Nanobody design against a Brevundimonas head-tail joining protein

Target, the head-tail joining protein or possibly one domain of it: MAGLSERRARILASVYRTFGEAATWTPIAGGSAVPATVRRVVGEAVLNWGESEAVVPTLTLRVRVSEVASPSEGDLVTFGADLIRLIAEPRLEPLGLEWLCEAKASAT

Starting nanobody (VHH): EVQLVESGGGLVQTGDSLRLSCAASGSSFELDLWAWFRQAPGKQRELVARVLGDDSINYADFAKVRFTISRDTAKQTVYLQMSSLRPEDTAVYYCAVALFTRKYWGQGTQVTVSS

A model of the two together, with the target as the first chain:
């Protein structure tokens, strides 16, 4: 049987087959755009400003490290007609298999 | 990096009106939340008004009748129209915005209302 690391990778591949979307990842630094399967995760965050709280919508892009090795703030991710841009430096999730990328729709 | 510049504060008399402006720069994205807060000497900073990206608006109770928040998304600018000002409105007024989970604050603009 494959080790734990290999099993986690196979499970992740199944998740991407089911919930991933085809996209094109264009580095802000330049270079060739790459195809990638990306998961768009919509959520909400509670912002606490002393006695005031607000709920704001959030969008996180998840992409496997094997597909995009060095994502950066400002990268453009295109899903058909939808233009999505990274708004902060990506973070690795704890297992190091996926990038977590805060993102927002681009104006055009 | 988002930077905020407030303007429009000053010294006015009871009953006067003022319009505060806050221009955001350094972001090519629409901000998710725009707000005005105020802090009088010796008091906690308190919400005055906020507007979200879907244009929903919330006001503090003291502001509901006399103050109006608005924004111009093309200019990335938020306004606070203050009417019927009272000495109790004397405070430093701060612009605040959010992009995703990050919060940004202006340096504040002083509003002083004399009796």
């Amino acid at each position: 049987m494959a080790g734990l690391s290999e099993r986690r990778a196979r499970i992740l591949a199944s998740v991407y087959r089911t919930f991933g979307e085809a996209a094109t990842w264009t580095p802000i630094a330049g270079g060739s755009a790459v195809p990638a399967t990306v998961r768009r995760v919509v959520g909400e965050a509670v912002l606490n400003w002393g006695e005031s709280e607000a709920v704001v919508p959030t969008l996180t892009l998840r992409v496997r490290v094997s597909e995009v090795a060095s994502p950066s703030e400002g990268d453009l991710v295109t899903f058909g007609a939808d233009l999505i841009r990274l708004i902060a430096e990506p973070r690795l999730e704890p297992l190091g298999l996926e990038w977590l990328c805060e993102a927002k729709a681009s104006a055009t | 990096e988002v930077q905020l510049v407030e303007s429009g504060g000053g010294l006015v008399q009871t009953g006067d009106s003022l319009r505060l402006s806050c221009a955001a720069s350094g972001s090519s994205f629409e901000l998710d939340l725009w707000a005005w807060f105020r802090q009088a000497p010796g008091k906690q900073r308190e919400l005055v008004a906020r507007v979200l990206g879907d244009d929903s608006i919330n006001y503090a109770d003291f502001a509901k009748v006399r103050f109006t928040i608005s924004r111009d998304t093309a200019k990335q600018t938020v306004y606070l129209q203050m009417s019927s000002l009272r000495p109790e409105d004397t405070a430093v007024y701060y612009c605040a915005v959010a992009l995703f989970t990050r919060k940004y604050w202006g340096q504040g603009t002083q509003v002083t209302v004399s009796s």

The site lay mostly on strands of the target, with W49 and V56 on one side and I87, E102 and K104 on the other. The nanobody met it mainly through CDR1 and CDR3, with some CDR2 and framework contacts. Numbering is sequential along each chain and follows no antibody scheme. All structures and outcomes here were computed, not measured. Each variant was built from and compared with the reference, the best design up to that point.

D32I, in CDR1, was predicted to impair binding severely. The aspartate had rested against target V56 and formed a salt bridge with target K104. Isoleucine cannot pair with that charge, a plausible cause, although the variant could not be placed reliably on the target.

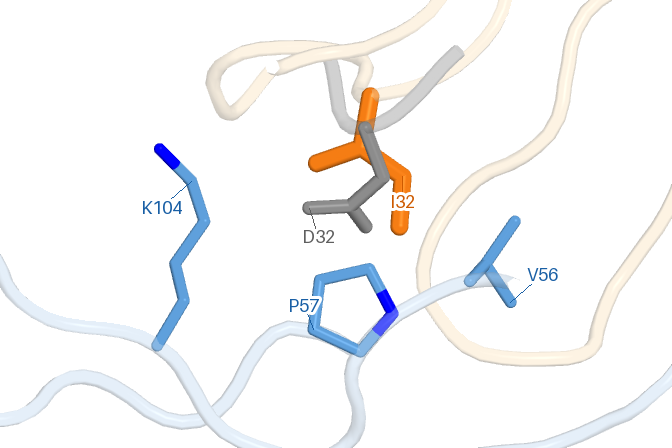
D32I near target V56, P57 and K104, with the old side chain in gray, the new one in orange and target residues in blue. In every panel, a dashed line is a polar contact in that particular model; the text follows the consensus of the predictions, so the two can differ.

With K103A, in CDR3, computed binding went down. The lysine had lain against target W49 and hydrogen-bonded to the backbone of target N48. Alanine was probably too short for either role, but its binding geometry remained uncertain.

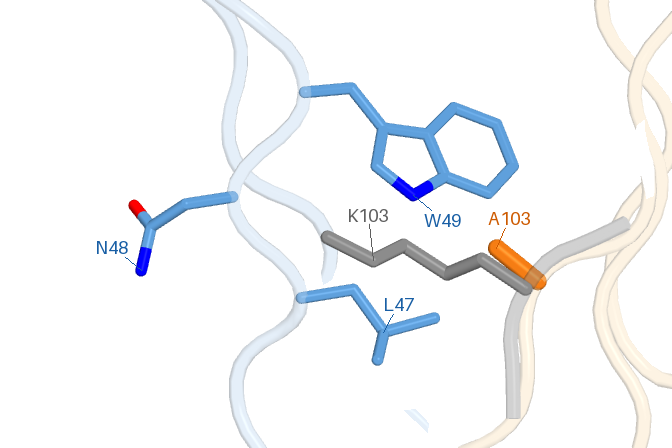
K103A beside target L47, N48 and W49.

F100W, in CDR3, was computed to be favorable and became the reference. Tryptophan kept the phenylalanine's contacts with target T58, L59, I87 and E102 and added a hydrogen bond to the backbone of target A103. The indole offers both an aromatic face and an NH donor, which likely suited this partly polar patch.

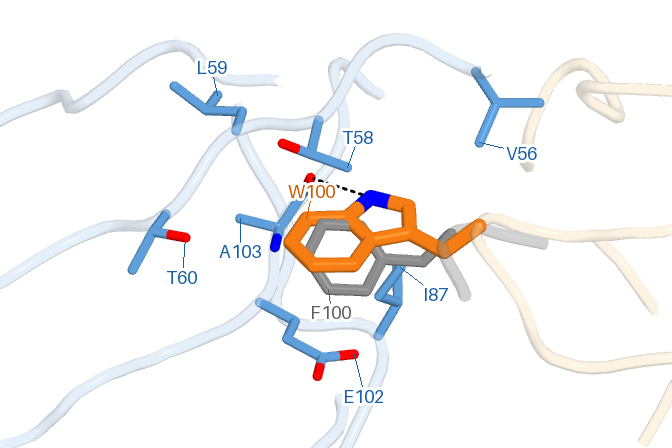
F100W among target T58, L59, I87, E102 and A103.

R102Y, in the same loop, was predicted to improve binding and was carried forward. The arginine, salt-bridged to target E102 at the start, only grazed target I87 and A88 once W100 was present. Tyrosine settled against both and hydrogen-bonded to target E102, apparently restoring a useful contact. Binder S28 also gained hydrogen bonds to target S106 and A107.

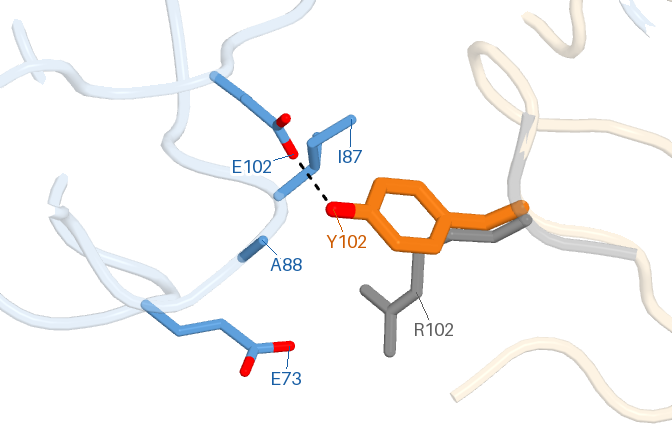
R102Y with target I87, A88 and E102.

W100L lowered computed binding. Leucine still reached target T58 and I87 but lost L59, E102 and the bond to the A103 backbone, while binder S28 lost its new hydrogen bonds. A smaller hydrophobic side chain seemed unable to replace the broad ring and its donor.

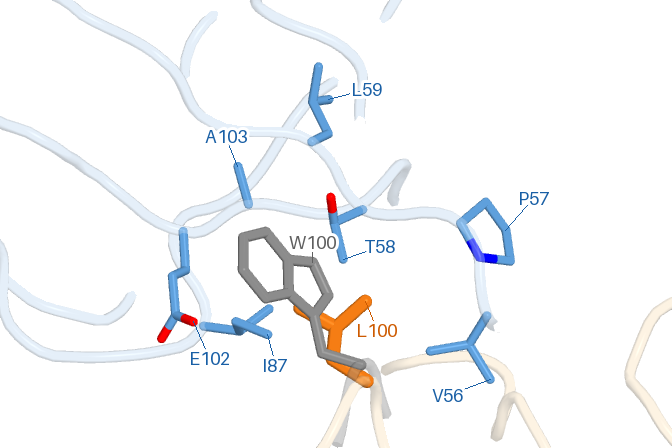
W100L among target T58, L59, I87, E102 and A103.

E30I, in CDR1, left predicted binding about level and was not retained. The glutamate had made only marginal contact with target K104 and A105. Isoleucine lay against A105, and their backbones formed a hydrogen bond, but the added contacts brought no clear benefit.

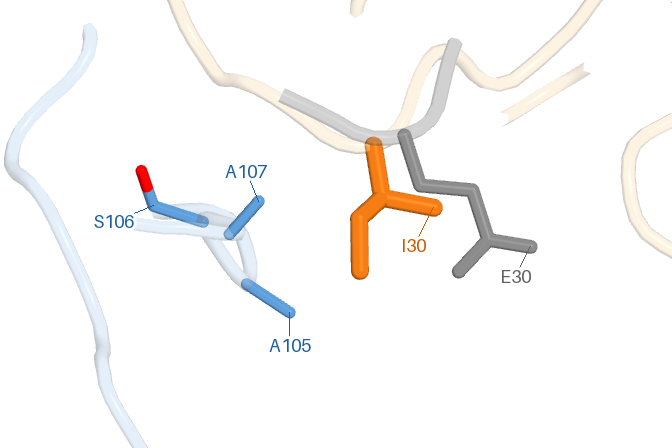
E30I alongside target A105, S106 and A107.

D32S was expected to hurt binding. Serine preserved the contact with target V56 but gave up the salt bridge to target K104. Since no other contact changed, the charge itself appeared to matter, and a small polar side chain was not enough.

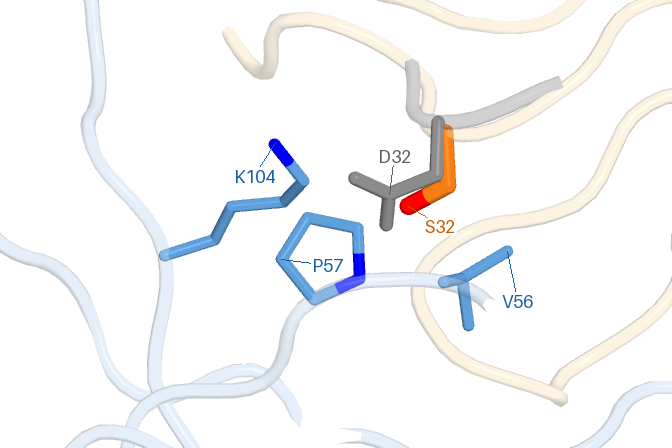
D32S near target V56, P57 and K104.

With F29V/E30I, computed binding went up, and both CDR1 changes entered the reference. Valine kept the phenylalanine's contacts with target R85 and K104 while releasing I87 and S106. Binder I30 engaged target A105 as before and added a backbone hydrogen bond to target K104, and binder S28 gained bonds to target S106 and T108. Because E30I alone had been neutral, the smaller residue at 29 may have let the loop settle, though whether it needed I30 was untested.

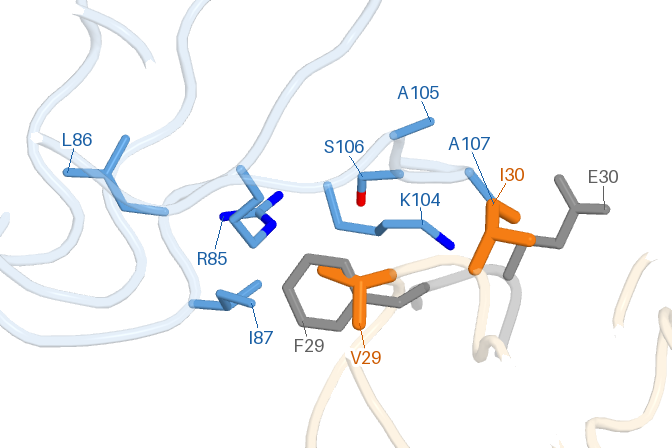
F29V/E30I with target R85, I87 and K104 through A107.

A98P/W100R, in CDR3, was computed to be strongly unfavorable. Proline retained the alanine's contacts with target L47 and W49. Arginine formed a salt bridge with target E102 but surrendered the tryptophan's hold on target T58, L59, I87 and A103. The lost ring, the backbone constraint of proline, or both could have been responsible.

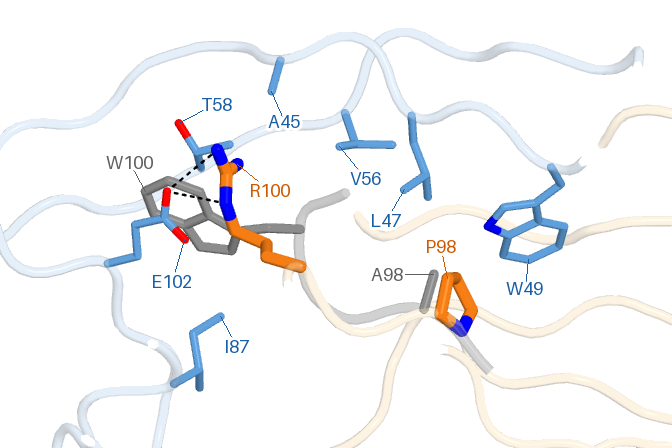
A98P/W100R with target L47, W49, T58, I87 and E102.

Y102R was expected to help binding and was kept. Where tyrosine had hydrogen-bonded to target E102, arginine now made a salt bridge, and it both lay against target I87 and bonded to its backbone. This reversed an earlier change, suggesting that the best residue here depended on the rest of the interface, which by now included the altered CDR1.

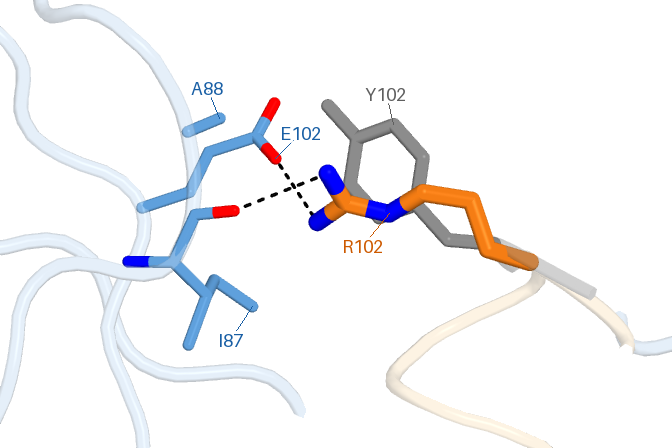
Y102R beside target I87, A88 and E102.

S28T, in CDR1, made no appreciable difference to computed binding, so serine stayed. Both residues touched target R85 and used their backbone to bond with target S106 and A107, which may explain why an extra methyl group mattered little.

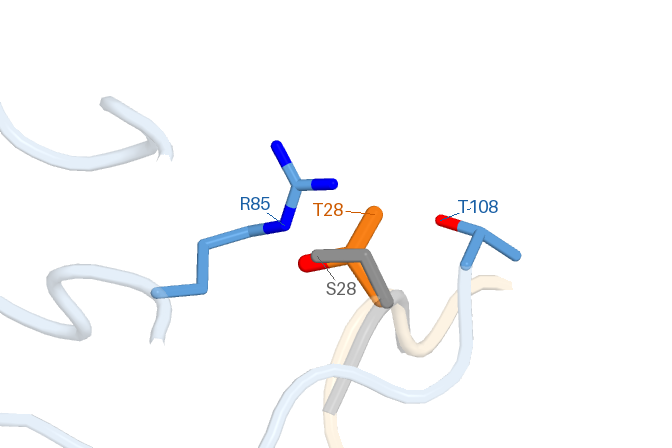
S28T near target R85 and T108.

A96G, at the base of CDR3, was predicted to be roughly neutral and was not adopted. Alanine had no consistent target contact in the reference, and glycine merely brushed target W49, so little seemed to depend on this side chain.

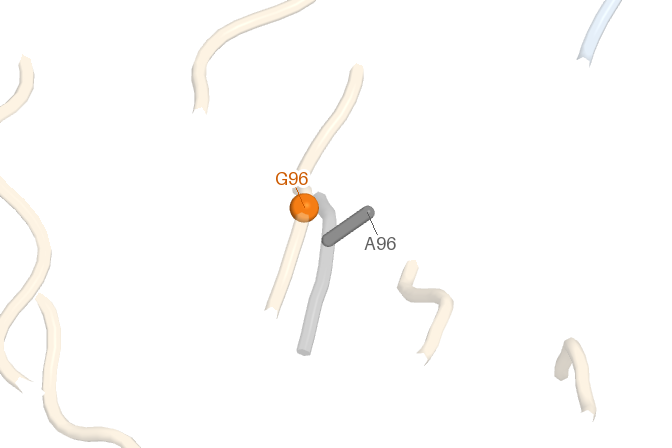
A96G, with no target residue close enough to be drawn.

L33F, in CDR1, was predicted to impair binding. The ring exchanged leucine's contact with target V56 for contacts with target L47, W49 and A54. Meanwhile binder R50 came away from target W49, and binder I30 no longer lay against target A105, so the added bulk may have disturbed the surrounding fit.

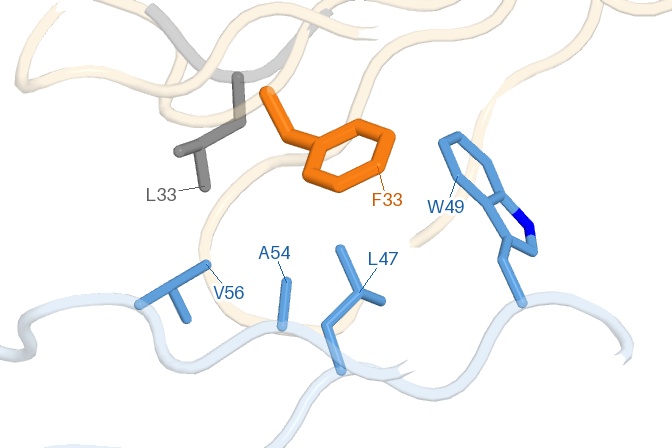
L33F among target L47, W49, A54 and V56.

V97P, in CDR3, sent computed binding sharply down. Valine had hardly reached target W49, and the variant yielded no dependable binding geometry, so the contacts did not explain the result. Proline restricts the backbone and removes its NH donor, which may have distorted the base of the loop.

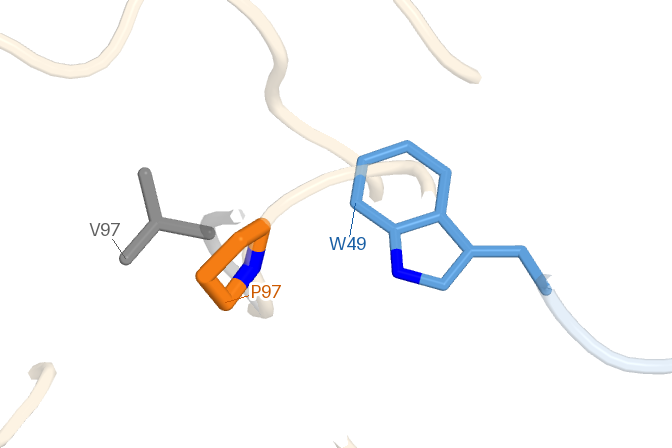
V97P beside target W49, with the variant laid onto the earlier design's pose.

With R50G, in CDR2, computed binding fell. Arginine had leaned on target W49 and hydrogen-bonded to target S52, whereas glycine scarcely reached W49. Binder K103 also lost its contact with that ring, probably leaving it less well covered.

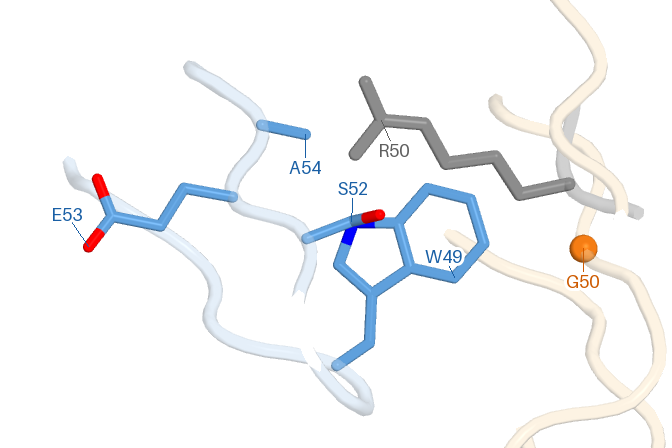
R50G near target W49, S52, E53 and A54.

R102F was expected to hurt binding badly. Phenylalanine only skimmed target I87 and E102, giving up arginine's backbone hydrogen bond and salt bridge. Arginine and tyrosine can both donate a hydrogen bond to target E102 and phenylalanine cannot, which suggested that the position needed a polar tip.

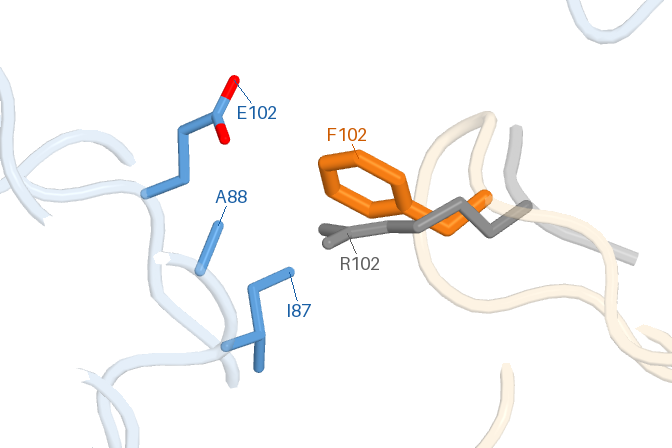
R102F beside target I87, A88 and E102.

L52P/A98P, spanning CDR2 and CDR3, was computed to be highly unfavorable. Binder P52 lost the leucine's contact with target A54, while P98 again retained target L47 and W49. Binder R50 also let go of target W49 and S52, hinting at a reshaped CDR2. Neither proline was tried alone, so their effects could not be separated.

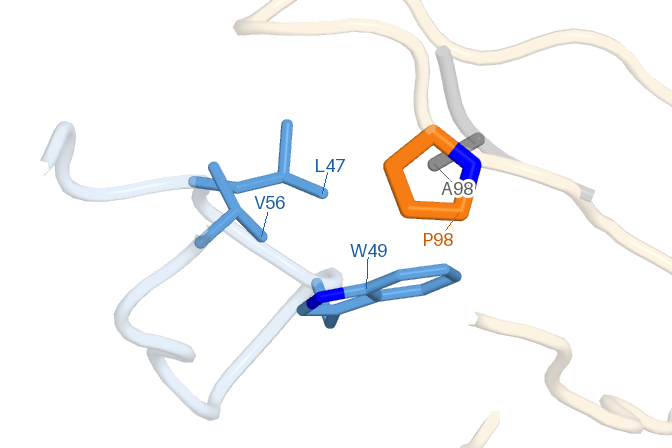
The A98P change of L52P/A98P, near target L47, W49 and V56.

D32Y was predicted to impair binding greatly. The change removed the charge that paired with target K104, and the variant's position on the target was unresolved. As with isoleucine, extra bulk may have compounded the loss of charge, since serine had cost less.

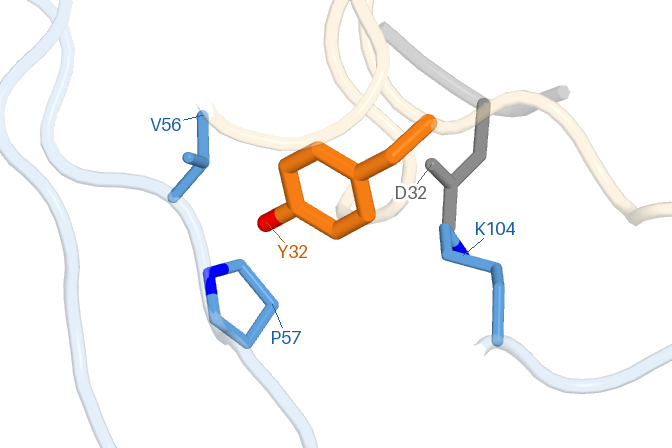
D32Y near target V56, P57 and K104.

With L33W, computed binding went down. Tryptophan kept leucine's contact with target V56 and extended to target P57, but binder L52 parted from target A54. Like phenylalanine at this position, the larger side chain seemed to gain its contacts at a neighbor's expense.

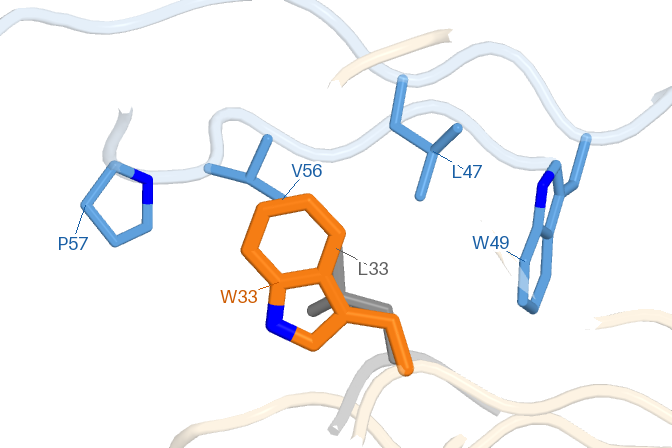
L33W among target L47, W49, V56 and P57.

The best design overall carried F29V/E30I/F100W, with position 102 back at its original arginine. Its interface was modelled with confidence, and it was predicted to bind far better than the starting nanobody.

Final nanobody: EVQLVESGGGLVQTGDSLRLSCAASGSSVILDLWAWFRQAPGKQRELVARVLGDDSINYADFAKVRFTISRDTAKQTVYLQMSSLRPEDTAVYYCAVALWTRKYWGQGTQVTVSS

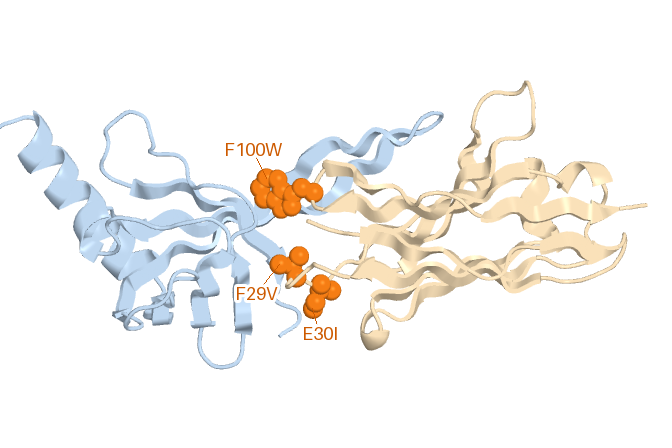
The whole final complex, with the target in pale blue, the binder in pale orange and the side chains of F29V/E30I/F100W as orange spheres.

The predictions favored a binder that combined a broad aromatic contact with two charge pairs. Tryptophan at 100 covered target T58, L59, I87 and E102 and bonded to the A103 backbone, aspartate at 32 paired with target K104, and arginine at 102 paired with target E102. Tyrosine was preferred at 102 before CDR1 changed, so the choice of donor there appeared to depend on context. Around target W49, the predictions favored the long side chains of binder R50 and K103, which lay against the ring while hydrogen-bonding nearby. In CDR1 they favored valine at 29 together with isoleucine at 30, with the loop's backbone bonded along target K104 to A107. Positions 28 and 96 tolerated the small changes tried.

The changes to avoid, by these predictions, were uncharged residues at 32, bulky aromatics in place of leucine at 33, leucine at 100, a nonpolar ring at 102, and truncation at 50 or 103. Every variant that introduced a proline was also computed to be much worse, although only at 97 was the proline tested by itself.